Engineer: The target is an RCK N-terminal domain-containing protein from Campylobacterales.

Target sequence: MLVIGDKLIHFENIFFISSIQDIKNTKANSTLIFNYDEVLLKYVSENSISSAVIVTSIKEAIYANCLNAKYIISNQDLAKEIQKIADNYMFDSKNLAIIKSNDEFEQIAKNEIDGAIYEYLLELSDS

Starting nanobody, numbered sequentially: EVQLVESGGGLVQTGDSLRLSCAASGSTDDIYIMAWFRQAPGKQRELVARVYNGGVTNYADFAKVRFTISRDTAKQTVYLQMSSLRPEDTAVYYCAVAGFPREYWGQGTQVTVSS

Predicted structure:
Amino acid sequence: MLVIGDKLIHFENIFFISSIQDIKNTKANSTLIFNYDEVLLKYVSENSISSAVIVTSIKEAIYANCLNAKYIISNQDLAKEIQKIADNYMFDSKNLAIIKSNDEFEQIAKNEIDGAIYEYLLELSDS
Amino acid sequence: EVQLVESGGGLVQTGDSLRLSCAASGSTDDIYIMAWFRQAPGKQRELVARVYNGGVTNYADFAKVRFTISRDTAKQTVYLQMSSLRPEDTAVYYCAVAGFPREYWGQGTQVTVSS
């Protein structure tokens, strides 16, 4: 099981982006996180830039895999559905469920999802 | 463990500018998002603005024109430059950060805008 964002488990440099212009502010050899966006996804694919794409549907997950996203990120319910498809079609992209804490590791592992990513890399919740 | 200290709040007049600062200390190496929220009396807390470690910013609609968020990564400090202040901007302003393993909140700083 992959784990992204835990302090005990080494992971690559991560930067959130919203546009192609934001890429200039990121370190080389970083993985770029963005909400599903066809323009960004096409750009990172054409330029062989490592990406982690936040998706809200199976359709978006399929496009992300076809366009060589390193990671596909979604909420746990959607990640569970995506994992069935990813296993059936042998996705190269790794499927990540969003977690809040390491208390959730066992549930992600029991659902046989490729990995987990900590929510703090993506957003802040209301208090 | 991250601790947050807000400063720069106070009493100002309509049309004034004010700069809020929030310094993060402790285990700050893994801070990915810094943000300002506000809570007016009798209302729910709301996002004002946030900034990611790569410089991407998001603003609430009410803040897009009049407020600017910025981050000094070396000091792990986030700023909120507020201009053209109005009485409806009166609130407690909270600093928040997203870092491993969770989010952390400051105690808040009062901003009061008089007519």

Analyst: Every structure and outcome here is a computed prediction, unverified by measurement.

Engineer: Does changing the binder's Y to E at position 32 and Y to S at position 52 damage binding?

Analyst: It does; predicted binding suffers badly. Y32 in CDR1 rests on target Y120 and L121, while Y52 in CDR2 lies against target F16 and hydrogen-bonds to the L122 backbone. Without both rings, the variant finds no reliable pose.

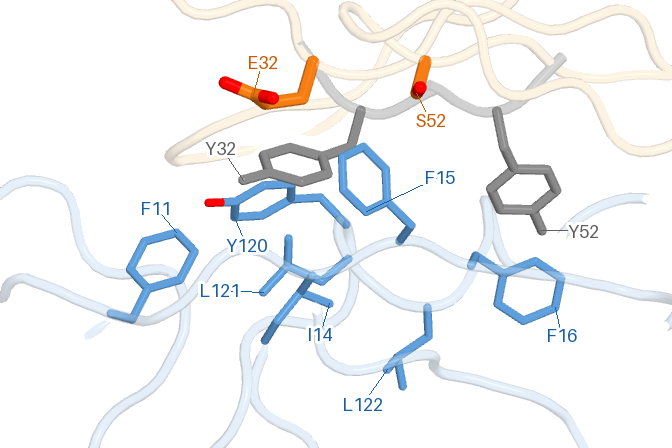
Y to E at position 32 and Y to S at position 52 near target F16, Y120 and L121, with old side chains gray, new ones orange and target residues blue. These views use one predicted model apiece and draw its polar contacts as dashes; the text follows the consensus of the predictions, so the two can differ.

Engineer: Can Y to F at position 32, with N to F at position 58, out-bind the starting design?

Analyst: Yes, it is predicted to, and becomes the current lead. F32 keeps target Y120 and L121 and adds I14, a greasy patch that plausibly suits a ring without a hydroxyl. Position 58 in CDR2 makes no lasting contact either way, but neither change is isolated.

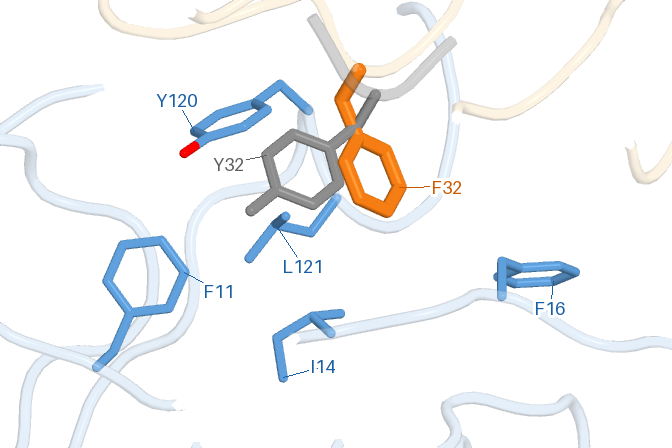
Y to F at position 32, beside target I14, Y120 and L121.

Engineer: Describe the predicted binding consequence of Y to L at position 52 plus F to L at position 100.

Analyst: Steep decline. F100 in CDR3 spans target D6, K7, Y118 and Y120. Leucine lacks its broad face and cannot make Y52's hydrogen bond, and no dependable pose emerges.

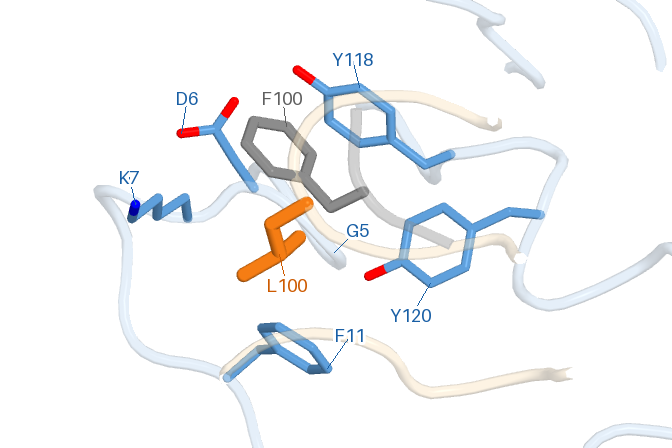
F to L at position 100, among target D6, K7, Y118 and Y120.

Engineer: Do G to A at position 99 and P to I at position 101 strengthen or weaken the complex?

Analyst: They are predicted to weaken it. In CDR3, position 99 loses a faint touch on target Y120, while I101 trades proline's brush with target K100 for packing on Y118 and Y120. The contacts don't explain the decline; losing proline's rigidity might.

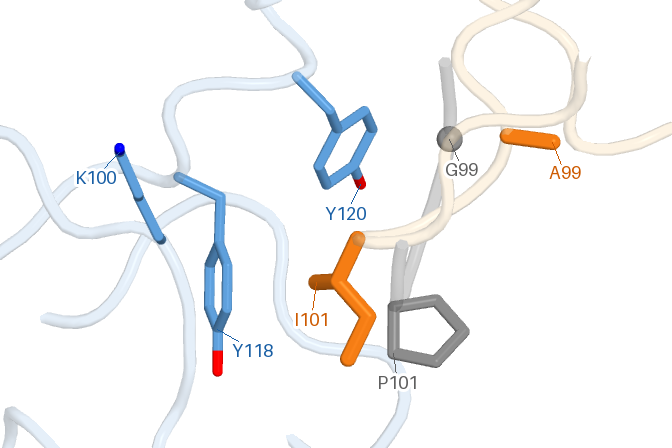
G to A at position 99 and P to I at position 101, near target K100, Y118 and Y120.

Engineer: Should Y to F at position 52 go into affinity maturation?

Analyst: No; it seems to undermine modelled binding. The ring still meets target F16 and L122, but the hydrogen bond to L122's backbone disappears, suggesting the hydroxyl matters.

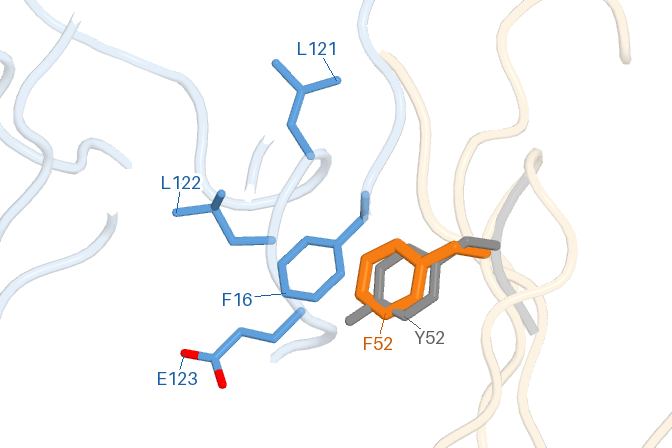
Y to F at position 52, beside target F16 and L122.

Engineer: Does V to L at position 56 damage binding?

Analyst: It does; computed binding suffers. This CDR2 residue leaves target F16 and D22 for F15, N25, T26 and K27 as the binder shifts. Binder R50 gains a hold on F16, but F32, I33 and Y52 each lose a contact. The longer side chain may not fit the earlier arrangement.

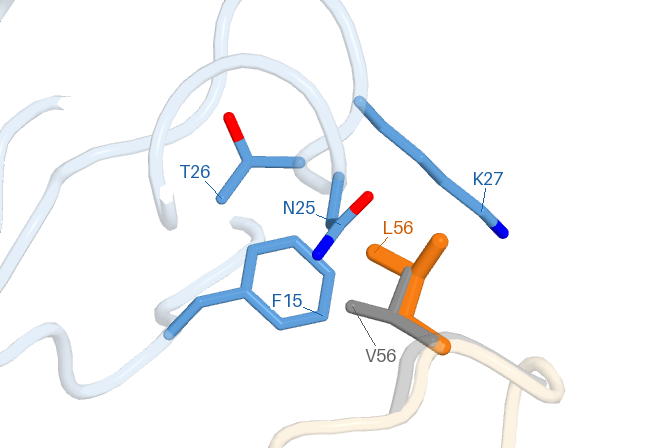
V to L at position 56, near target F15, N25, T26 and K27.

Engineer: Can D to T at position 30, with R to S at position 50, out-bind the current lead?

Analyst: No, it is predicted to fall far short, with no trustworthy pose. D30 in CDR1 forms a salt bridge with target K7, which neutral threonine cannot replace. R50 in CDR2 only grazes target E123, though losing its charge could also contribute.

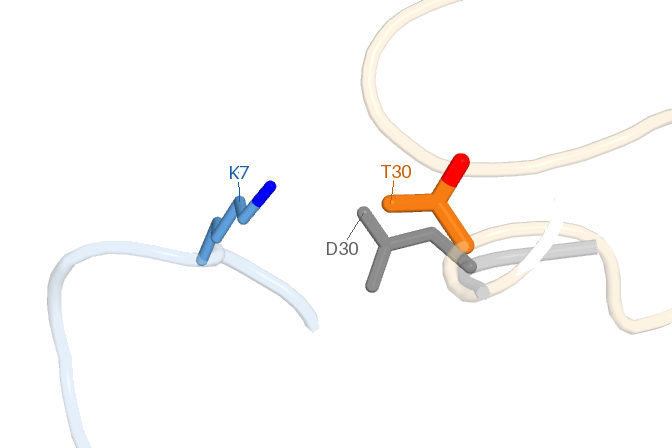
D to T at position 30, beside target K7.

Engineer: What is the binding consequence of D to W at position 30 plus F to L at position 100?

Analyst: A large predicted decline. W30 gives up the bridge to target K7 and finds no stable partner. L100 meets target F11 instead of D6, K7, Y118 and Y120, and binder F32 also loses Y120. Two neighboring anchors go together, so their shares are unclear.

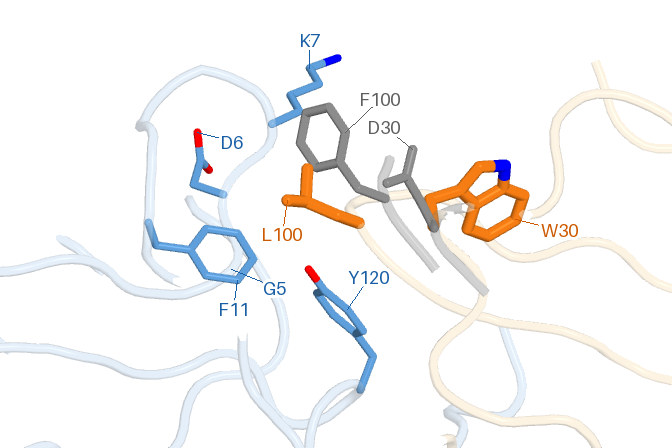
D to W at position 30 and F to L at position 100, near target K7, F11 and Y120.

Engineer: Does Y to S at position 52 alone strengthen or weaken the complex?

Analyst: It greatly weakens the modelled complex, leaving no convincing pose. Serine has a hydroxyl, but probably can neither reach target L122's backbone nor cover F16. Since phenylalanine costs less, the ring appears to matter too.

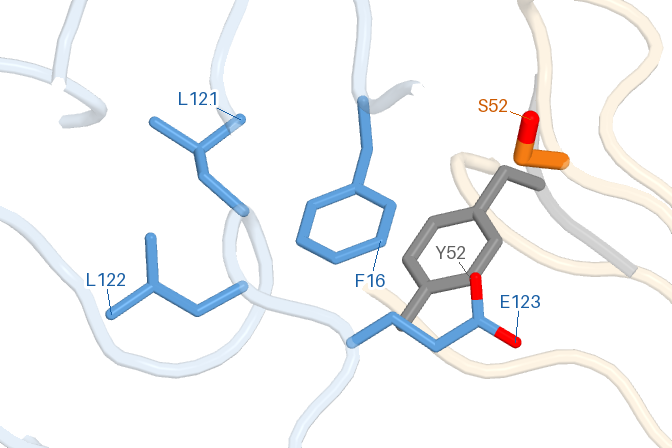
Y to S at position 52, beside target F16 and L122.

Engineer: Should E to K at position 103 go into affinity maturation?

Analyst: Yes; it seems to boost predicted binding, and this variant becomes the current lead. E103 in CDR3 packs against target L124 and S125 and hydrogen-bonds to S125, but sits near negatively charged E119. Lysine probably relieves that repulsion, and lies against target E123.

The binder also shifts and gives up some packing. Its A35 reaches target L124, L47 reaches D126, and R50 bonds to the F16 backbone. Binder Y52 now rests on target F15 and also bonds to that backbone.

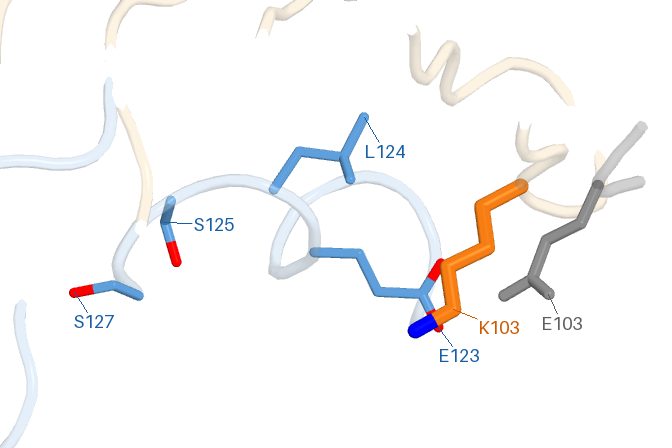
E to K at position 103, near target E123, L124 and S125.

Engineer: Do Y to F at position 52 and T to A at position 57 damage binding?

Analyst: They do; expected binding suffers. F52 contacts target F15 and F16 but cannot hydrogen-bond to the backbone, and binder F58 loses its contact with F15. Position 57 in CDR2 merely skims target N25 either way, so the missing hydroxyl is the likelier cause.

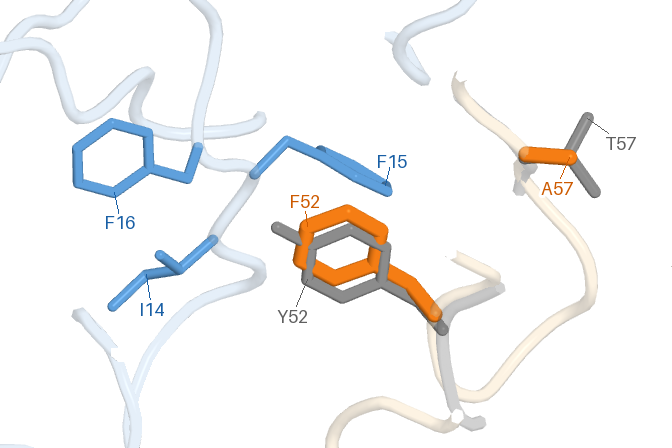
Y to F at position 52 and T to A at position 57, with target I14, F15 and F16.

Engineer: Can Y to I at position 52, with A to M at position 96, out-bind the current lead?

Analyst: No, it falls far short in the prediction, without a credible pose. Isoleucine removes both the ring on target F15 and the bond to F16. A96 in CDR3 sits against target L124, where methionine may also be too bulky.

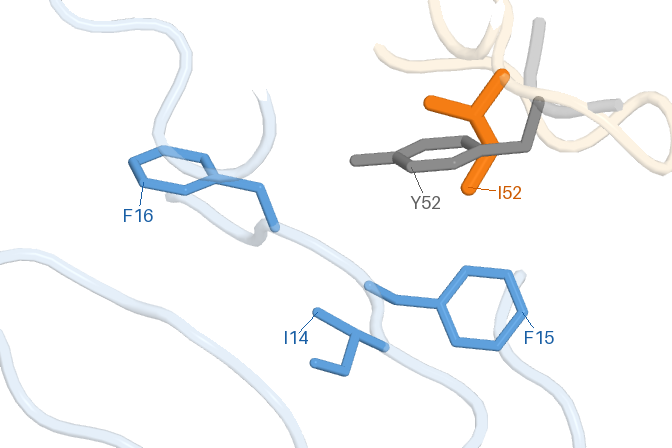
Y to I at position 52, beside target F15 and F16.

Engineer: What is the predicted binding consequence of F to W at position 32?

Analyst: Decline. Tryptophan keeps target Y120 and L121 and adds F11 and I14, so lost packing there is not the explanation. The larger ring may simply fit less comfortably.

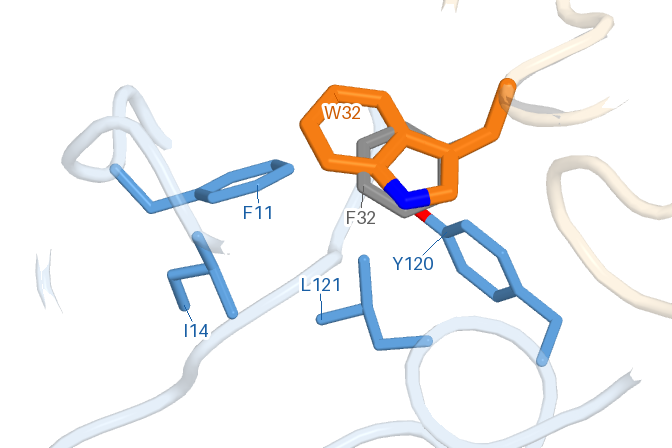
F to W at position 32, among target F11, I14, Y120 and L121.

Engineer: Do G to A at position 99 and K to S at position 103 strengthen or weaken the complex?

Analyst: They are predicted to strengthen it greatly, making this the current lead. S103 hydrogen-bonds to target E123, where lysine only packs, and still avoids a negative charge. A99, like glycine, hardly meets target Y120 but may steady the loop, and binder P101 gains target Y118. Either change could be responsible.

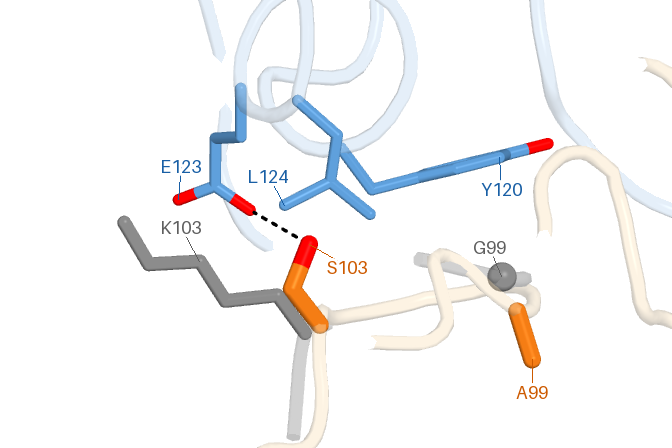
G to A at position 99 and K to S at position 103, near target Y120, E123 and L124.

Engineer: Should I to V at position 33 and R to F at position 50 go into affinity maturation?

Analyst: No; they seem to undermine computed binding severely. Shortening I33 in CDR1 loosens its contact with target L124. R50 bonds to the backbones of target F16 and S125, which phenylalanine's side chain cannot do; F50 only brushes F16 and L124.

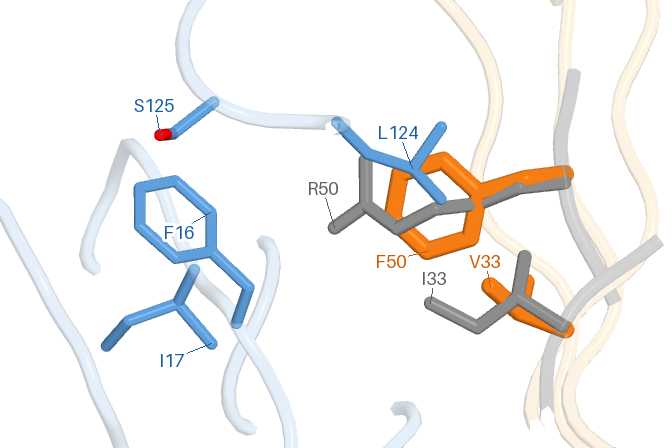
I to V at position 33 and R to F at position 50, near target F16, L124 and S125.

Engineer: Do F to Y at position 32 and R to H at position 50 damage binding?

Analyst: They do; predicted binding suffers. Y32 gains target F11 and a hydrogen bond to the I14 backbone, but leaves Y120. H50 bonds to target L124's backbone instead, probably too short to bridge F16 and S125.

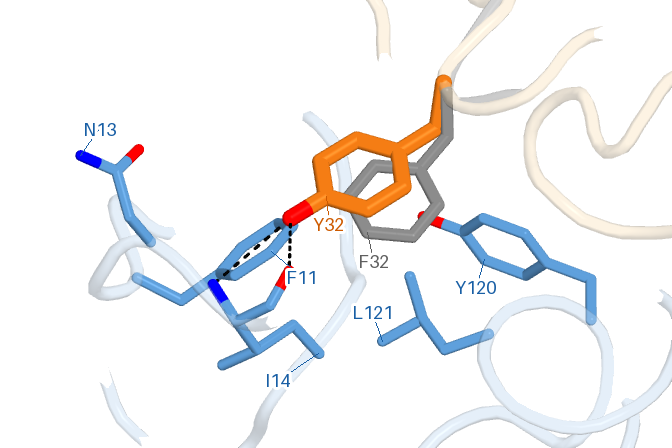
F to Y at position 32, among target F11, I14, Y120 and L121.

Engineer: Which design is best overall?

Analyst: The one carrying F32, F58, A99 and S103, predicted to bind far better than the start.

Final sequence: EVQLVESGGGLVQTGDSLRLSCAASGSTDDIFIMAWFRQAPGKQRELVARVYNGGVTFYADFAKVRFTISRDTAKQTVYLQMSSLRPEDTAVYYCAVAAFPRSYWGQGTQVTVSS

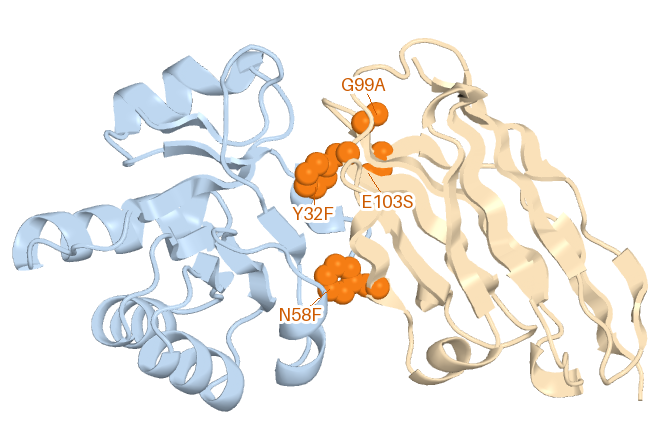
The final complex, with the target pale blue, the binder pale orange and side chains that differ from the start as orange spheres.

Engineer: What does this target want from a binder?

Analyst: The predictions favor aromatic packing backed by well-placed polar bonds. Binder position 52 wants tyrosine, with its ring on target F15 and its hydroxyl available to the F16 backbone. Phenylalanine suits position 32, against target Y120 and L121, and position 100, against D6, K7, Y118 and Y120. Binder F58 ends up covering target F15, I17, D22 and N25, while binder I33, F37, A96, A98 and W105 surround target L124.

The favored polar partners are binder D30 for target K7, a long R50 for the F16 and S125 backbones, and a small, neutral S103 for E123. Avoid replacing Y52, putting an acid at 103, or enlarging F32 or V56. Replacing D30, R50, F100 or P101 also looks risky, though that evidence comes only from paired changes.